The target is an HTH arsR-type domain-containing protein from Pseudomonadota.

Target sequence: MNTMIQAGAKSEQGRVFELAAELFAVLATPMRLQVLSALCEREKSVSELLAEIDTTQPNLSQHLAVLYRTGVVAKRKEGTQVIYRVQSEKAVALCRGVCTQIAIELDEPDALPPGQAISPAQIARPC

Starting nanobody, numbered sequentially along its chain: DVQLQASGGGSVQAGGSLRLSCVASQNSLRFNAMGWYRQVPGSQRERVALIQDDSTKYAGSVEGRFTISRDNAKNSIYLQMNNLKPEDSAVYYCRAYGILSYWGQGTQVTVSS

Computed backbone of the complex, before any changes:
């Protein structure tokens, strides 16, 4: 997804929510989070990503295509290899913030079980 | 690849002090949260200190005795351990939080009676 363009007077609020929802949807897959994590360290080829992520080449390529099409990563050809890099700083910042907080909470003495829904009283916690 | 280098462990008498250091090797990554953990054989790792932005949190067993601090320019954290007790003996590990967590190799702390 290309988010470079838009400034609209009346529809700006609606468009912000649409673009945010598209980004959240792209990030809502553990495989794509692993790809972003690996690329945060440095740019990498498909071979390098396959060495770090337990998956198949077709599956990895499918997720890289989504990340590229939506503008989260960029790519360039270098000889016979394709090198990927992070392009969306907001995607990385969002993932880092959420994953950091989840990891911290998992180490609390009364941590909630993974995947358990937050009680209605806890839904109002500030972001 | 991110590497965490923990150091400063050693042997000390009860009541003594040690200062642990942990340096993250890749300057291009900035961590908002880092922490110290310890583990004795046969037990799970226990988080003893966390620093997130300007906030700190401690395990109850070390509060008032241990102080975590951070030097963002050096991508480093420290753990000042005062009034050490034999039960503080453990291998201490540092952790940096990101999309995935990064862990340092342990440094042994041994406190004699």
């Amino acid at each position: 997804m290309n988010t470079m363009i838009q400034a609209g007077a009346k529809s700006e609020q609606g468009r912000v929510f649409e673009l945010a929802a598209e980004l959240f949807a792209v990030l809502a897959t553990p495989m794509r989070l692993q790809v972003l994590s690996a690329l945060c360290e440095r740019e990498k080829s498909v071979s390098e990503l396959l060495a770090e992520i337990d998956t198949t080449q077709p599956n990895l390529s499918q997720h890289l295509a989504v990340l590229y099409r939506t503008g989260v990563v960029a790519k360039r050809k270098e000889g016979t290899q394709v090198i990927y890099r992070v392009q969306s700083e907001k995607a990385v910042a969002l993932c880092r913030g959420v994953c950091t907080q989840i990891a911290i909470e998992l180490d609390e003495p009364d941590a909630l079980p993974p995947g358990q829904a937050i009680s209605p009283a806890q839904i109002a916690r500030p972001c | 690849d991110v590497q965490l280098q923990a150091s400063g462990g050693g042997s000390v008498q009860a009541g003594g002090s040690l200062r642990l250091s942990c340096v993250a090797s890749q300057n291009s990554l900035r961590f908002n949260a880092m922490g110290w953990y310890r583990q004795v054989p046969g037990s799970q790792r226990e988080r003893v200190a966390l620093i997130q932005d300007d906030s700190t949190k401690y395990a109850g067993s070390v509060e008032g005795r241990f102080t975590i601090s951070r030097d963002n320019a050096k991508n480093s954290i420290y753990l000042q351990m005062n009034n050490l007790k034999p039960e503080d003996s453990a291998v201490y590990y540092c952790r940096a939080y990101g999309i995935l967590s990064y862990w340092g190799q342990g440094t042994q702390v041994t406190v004699s009676s």

All structures and binding effects described here are computed predictions, not measurements.

What does Gln26Arg/Ser101Tyr do to the nanobody's binding?

Result: A predicted decline. Its Gln26, in CDR1, lies against target Glu41 and hydrogen-bonds to that residue's backbone, while Ser101, in CDR3, only grazes target Ala103. The variant cannot be placed reliably, leaving the cause unclear. The starting design remains the reference, the best so far.

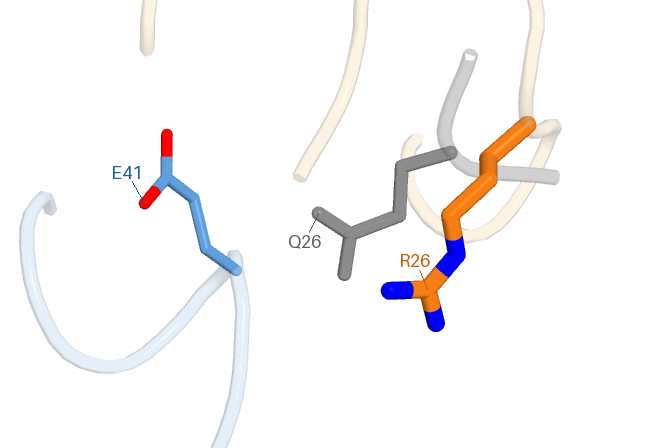
Gln26Arg near target Glu41, with the old side chain gray, the new one orange and target residues blue. Here and below, any dashes link polar atoms that lie close in one sampled model; the description keeps to bonds found in a majority of the models.

How would Gly98Pro/Leu100Ile change the interaction with the target?

Result: It is predicted to weaken it. In the reference's CDR3, Gly98 skims target Arg96, Cys99 and Thr100, and Leu100 rests on target Ser37. Proline may restrict the loop's shape, but no dependable pose emerges to support this.

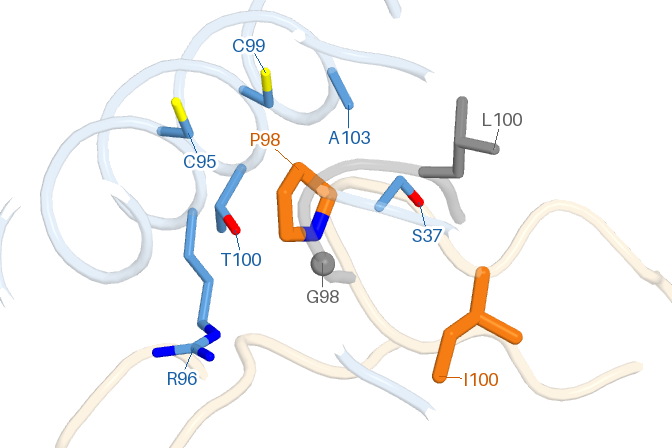
Leu100Ile/Gly98Pro laid onto the earlier pose, near target Ser37, Arg96 and Thr100.

Any binding penalty from Ile99Val?

Result: Yes, a predicted penalty. The binder's Ile99 nestles against the target's helical residues Leu36, Ser37, Cys95 and Arg96. Valine, one carbon smaller, loses Leu36, suggesting that this site rewards nonpolar reach.

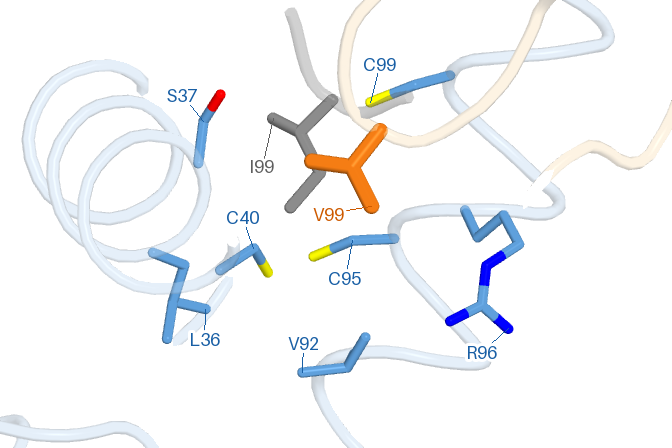
Ile99Val beside target Leu36, Ser37, Cys95 and Arg96.

Could Lys57Gly/Ile99Ala give the binder a tighter hold?

Result: No, a looser hold is predicted. Glycine removes CDR2's salt bridge to target Glu108, and alanine trades isoleucine's packing for contact with target Cys99. The binder shifts, its framework Arg47 switching salt-bridge partners from target Glu108 to Asp107. Either truncation could be responsible.

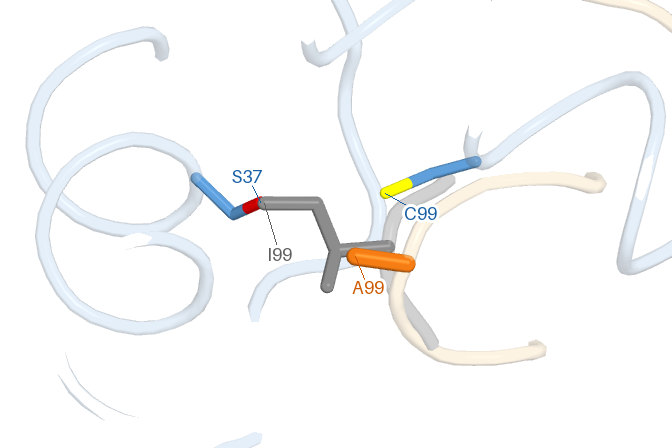
Ile99Ala near target Ser37 and Cys99, with the old binder laid onto the new pose.

Would Ala33Thr hurt how this binder sticks?

Result: No, it is predicted to help. In CDR1, Ala33 hardly reaches target Thr100 and Ile104. The larger threonine settles against that Thr100, plausibly filling a small gap. This design becomes the reference.

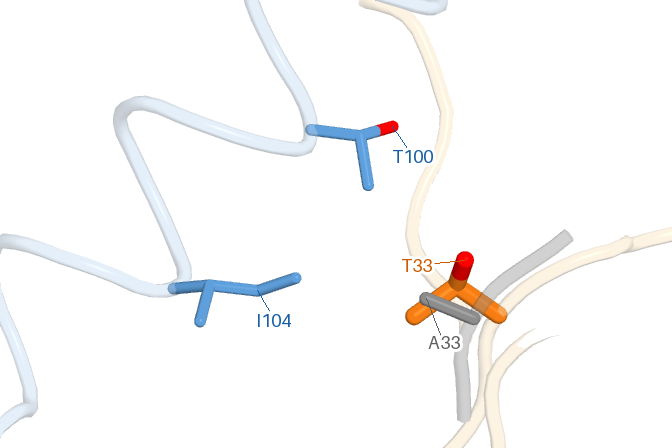
Ala33Thr beside target Thr100 and Ile104.

Briefly, what is the binding consequence of Arg95Asn/Tyr102Phe?

Result: A steep predicted decline. In CDR3, Arg95 forms a salt bridge with target Asp107, and Tyr102 hydrogen-bonds to target Glu41. The changes remove the charge and hydroxyl suited to these acids, a likely cost, though the variant's placement is uncertain.

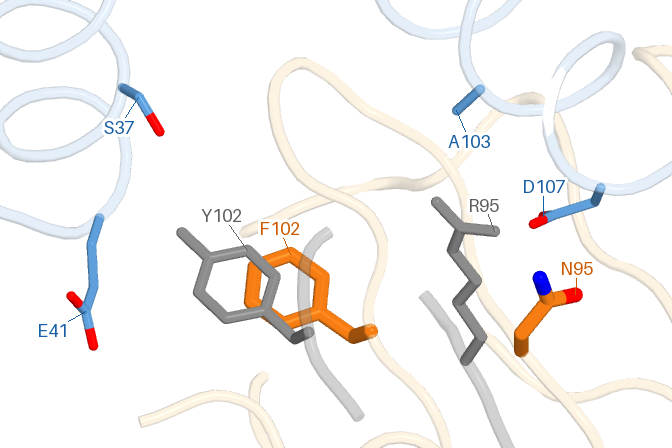
Arg95Asn/Tyr102Phe with target Asp107 and Glu41.

How would Gly98Ser/Ile99Phe alter the interaction?

Result: It is predicted to strengthen it. The binder's Ser98 adds a hydrogen bond to target Arg96, as does the backbone of its Arg30. Phe99 keeps isoleucine's partners and extends to target Cys40 and Val92, so the ring seems to fill this largely nonpolar patch better. Credit cannot be divided, and both changes enter the reference.

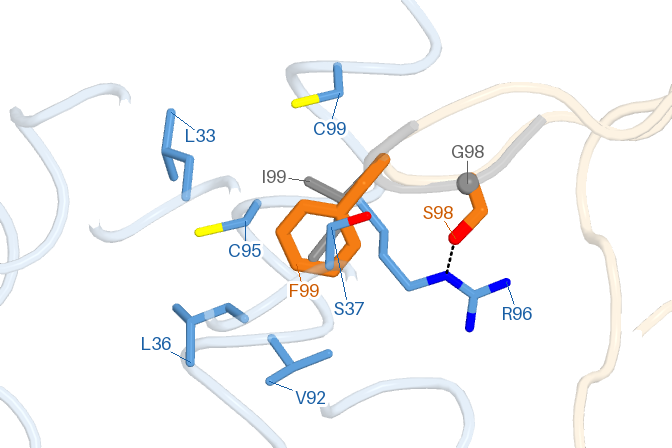
Ile99Phe/Gly98Ser among target Leu36, Ser37, Val92, Cys95 and Arg96.

Does Leu50Trp/Phe99Leu carry a binding penalty?

Result: Yes, a large one is predicted. CDR2's Leu50 leans on target Ile104, whereas the bulkier tryptophan finds no lasting contact. Leu99 falls short of target Cys40 and Val92, and the binder's Ser98 loses its hydrogen bond. A new bond from its Ser28 to the backbone of target Glu41 apparently cannot compensate.

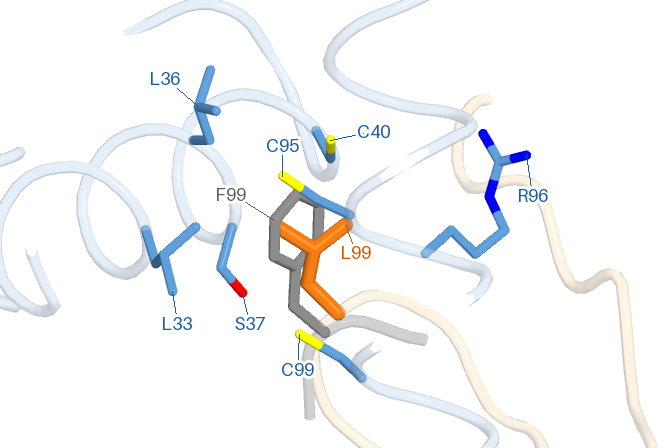
Phe99Leu near target Leu36, Ser37, Cys40 and Cys95.

Could Arg95Ser/Tyr97Asp tighten the hold?

Result: No, the predicted hold is far looser. Serine gives up the charge that pairs with target Asp107. Aspartate replaces a CDR3 ring spread across target Thr100, Ala103 and Ile104, probably a poor setting for an acid. Without a trustworthy pose, these reasons remain inferences.

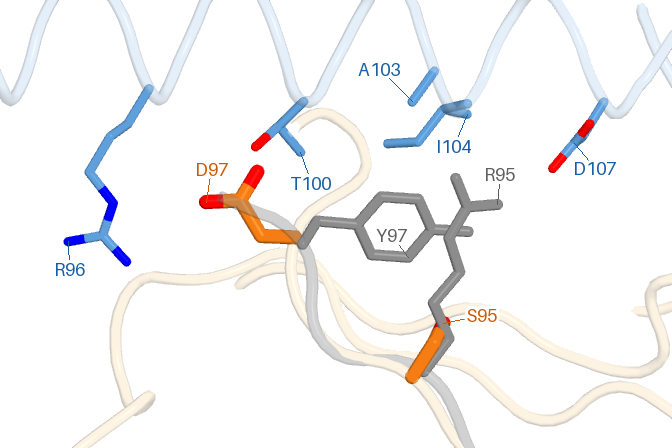
Tyr97Asp/Arg95Ser laid onto the earlier pose, near target Thr100, Ala103, Ile104 and Asp107.

Would Leu29Ile harm binding?

Result: No, little effect is predicted. CDR1's Leu29 touches target Cys40 and Glu41, and isoleucine keeps only the latter. The binder's Tyr102 also stops packing against that glutamate, yet these losses seem tolerable. The reference keeps leucine.

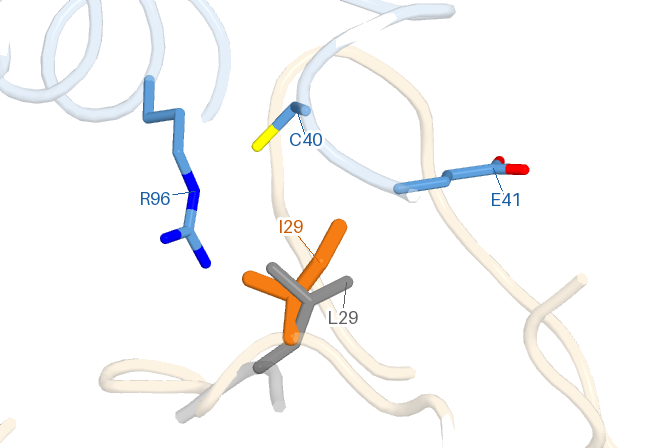
Leu29Ile beside target Cys40 and Glu41.

How would you sum up the effect of Tyr97Asp/Tyr102Ala?

Result: A sharp predicted decline. The binder gives up one ring covering target Thr100, Ala103 and Ile104, and another that packs against and hydrogen-bonds to target Glu41. Losing both plausibly undermines CDR3, although the new pose is too uncertain to read.

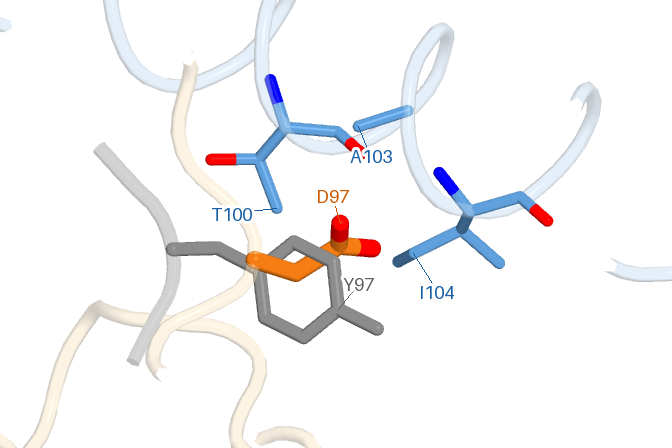
Tyr97Asp laid onto the earlier pose, near target Thr100, Ala103 and Ile104.

What would Arg95Gln/Phe99Tyr do to the interaction?

Result: It is predicted to weaken it greatly. Gln95 hydrogen-bonds to target Asp107 but cannot form a salt bridge. Tyr99 loses target Val92 while gaining Cys99 and, through a backbone hydrogen bond, Thr100. The binder shifts, its Tyr97 picking up target Asp107 as its Tyr37 and Tyr102 lose their hydrogen bonds. The missing charge, the added hydroxyl or both may be responsible.

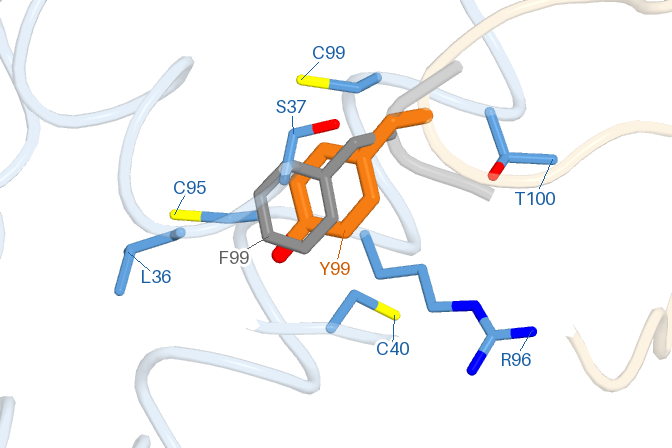
Phe99Tyr among target Leu36, Cys40, Cys95, Cys99 and Thr100.

Is there a binding penalty for Phe99Arg?

Result: Yes, a heavy predicted penalty. The binder's phenylalanine covers target Leu36, Ser37, Cys40, Val92, Cys95 and Arg96. With arginine, no convincing pose is found. A positive charge probably suits neither this mostly nonpolar patch nor the neighboring target arginine.

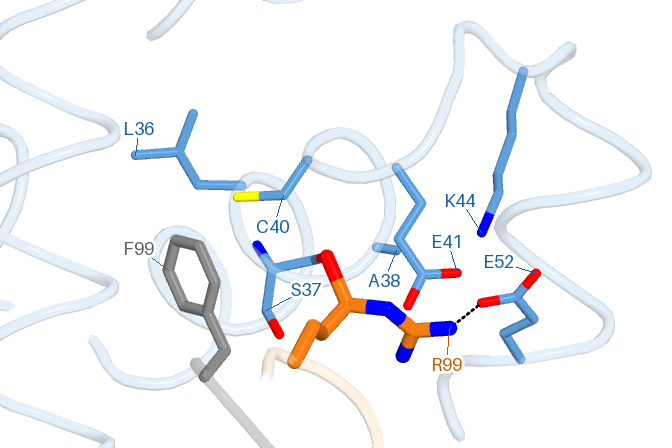
Phe99Arg with target Leu36, Ser37, Cys40 and Glu41.

Could Arg30Ser give a firmer grip?

Result: No, the predicted grip stays similar. This CDR1 position hydrogen-bonds to target Arg96 through its backbone both before and after, which may explain why the side chain matters little. The reference keeps arginine.

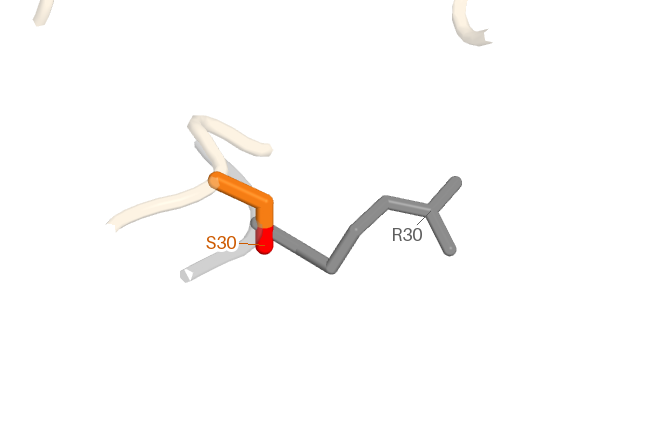
Arg30Ser, with no target residue close enough to be drawn.

Would Thr33Ala/Leu100Ile hurt the binder's attachment?

Result: No, it is expected to help. The binder's Ala33 gives up threonine's packing on target Thr100, and Ile100, like leucine, only brushes target Ser37. Elsewhere, CDR1's Asn32 now packs against target Arg96 and Thr100 and hydrogen-bonds to that arginine, replacing the bonds from binder Arg30 and Ser98.

The benefit may come from this rearrangement, since the changed residues' own contacts do not explain it. Threonine's earlier advantage may therefore depend on its surroundings. Both changes enter the reference.

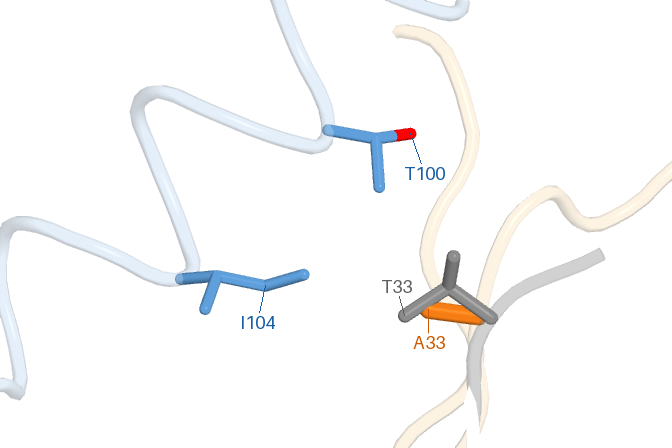
Thr33Ala beside target Thr100 and Ile104.

In short, what does Leu50Val/Ser98Thr mean for binding?

Result: A large predicted decline. The binder's Val50 still meets target Ile104. Its Thr98, like serine, lies against target Arg96 and keeps a backbone hydrogen bond with target Thr100. These unchanged contacts leave the drop unexplained.

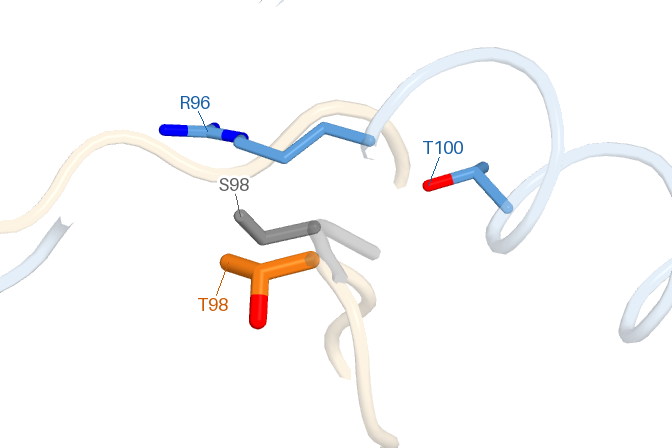
Ser98Thr beside target Arg96 and Thr100.

How would Leu29Phe/Arg30Ser affect the interaction?

Result: It is predicted to change little. The binder's Phe29 touches target Cys40 and Glu41 just as leucine does. Ser30 removes a positive charge near target Arg96, without evident benefit from easing that repulsion. The reference stands.

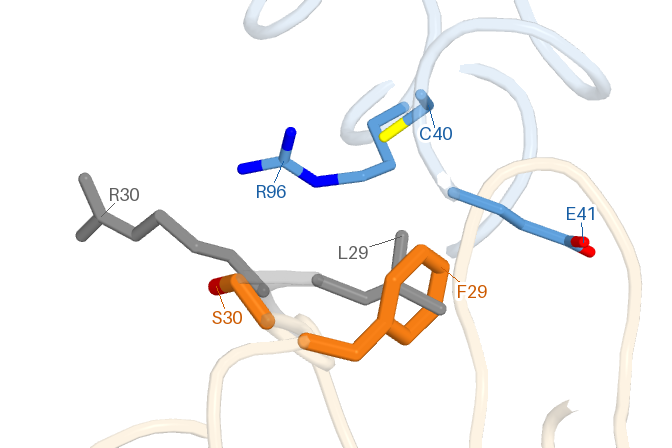
Leu29Phe/Arg30Ser near target Cys40, Glu41 and Arg96.

Any cost to binding from Tyr97Arg/Phe99Ile?

Result: Yes, a large predicted cost. The binder's Arg97 gains a salt bridge to target Asp107 but, of tyrosine's partners, retains only Ala103. Ile99 contacts just target Cys99. The pose moves, and binder Leu29 and Asn32 lose packing while Phe31 and Ala33 gain some. An extra charge pair apparently cannot replace both rings.

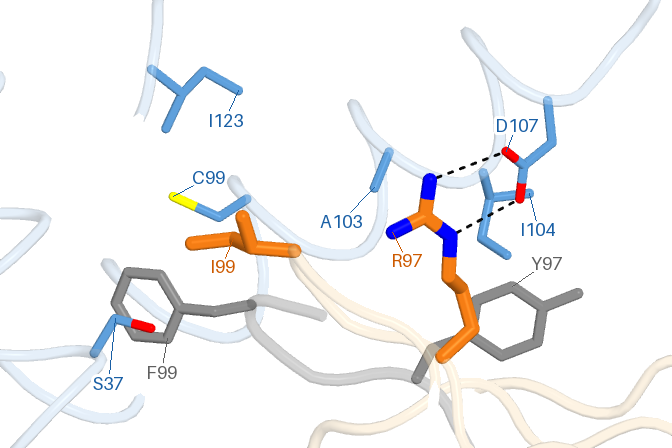
Phe99Ile/Tyr97Arg near target Cys99, Ala103 and Asp107, with the old binder laid onto the new pose.

Could Ser98Tyr make the binder hold more tightly?

Result: No, a looser hold is predicted. Tyrosine keeps serine's contacts and reaches target Cys40, which the binder's Leu29 then loses. Binder Phe99 gains target Cys99, and Arg30 regains its backbone bond to target Arg96. The added contacts do not explain the decline, though the ring may crowd CDR1.

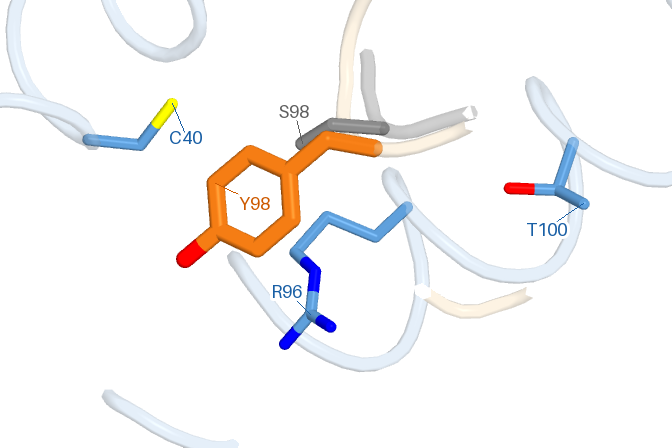
Ser98Tyr beside target Cys40, Arg96 and Thr100.

The best design overall carries Gly98Ser/Ile99Phe/Leu100Ile, with position 33 back at alanine. It is predicted to bind far better than the start, through a confidently modelled interface.

Final sequence: DVQLQASGGGSVQAGGSLRLSCVASQNSLRFNAMGWYRQVPGSQRERVALIQDDSTKYAGSVEGRFTISRDNAKNSIYLQMNNLKPEDSAVYYCRAYSFISYWGQGTQVTVSS

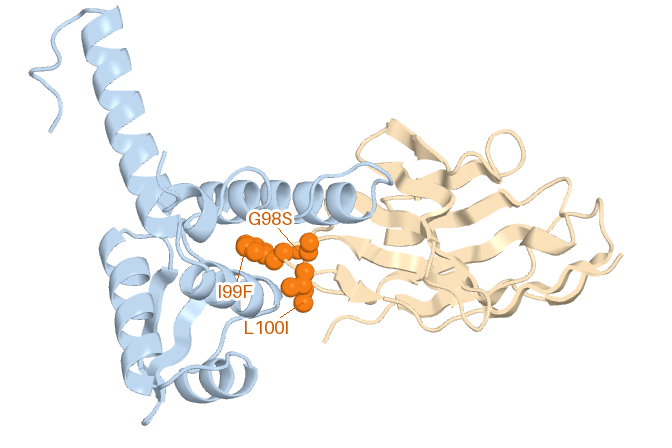
The whole final complex, with the target pale blue, the binder pale orange and side chains that differ from the start as orange spheres.

The predictions favor a binder that covers the target's helices with nonpolar side chains and meets its acids with positive charges and hydroxyls. Binder position 99 has the most direct evidence: the patch around target Leu36, Cys40, Val92 and Cys95 appears to want a large, uncharged side chain. The best design uses phenylalanine, while valine and arginine each fare worse as single changes. Next door, position 98 favors a small residue such as serine over tyrosine.

The favored designs also keep Tyr97 across target Thr100, Ala103 and Ile104, and Leu50 against Ile104. Binder Arg95 and Tyr37 engage target Asp107, Arg47 and Lys57 pair with target Glu108, Tyr102 hydrogen-bonds to target Glu41, and Asn32 meets target Arg96. These roles are less certain, since none of these positions is changed alone.

Positions 29 and 30 tolerate the substitutions tried, and the preference at 33 seems to depend on context. The predictions argue against shrinking or charging position 99, enlarging position 98, neutralizing Arg95, or replacing Tyr97 with a charged residue.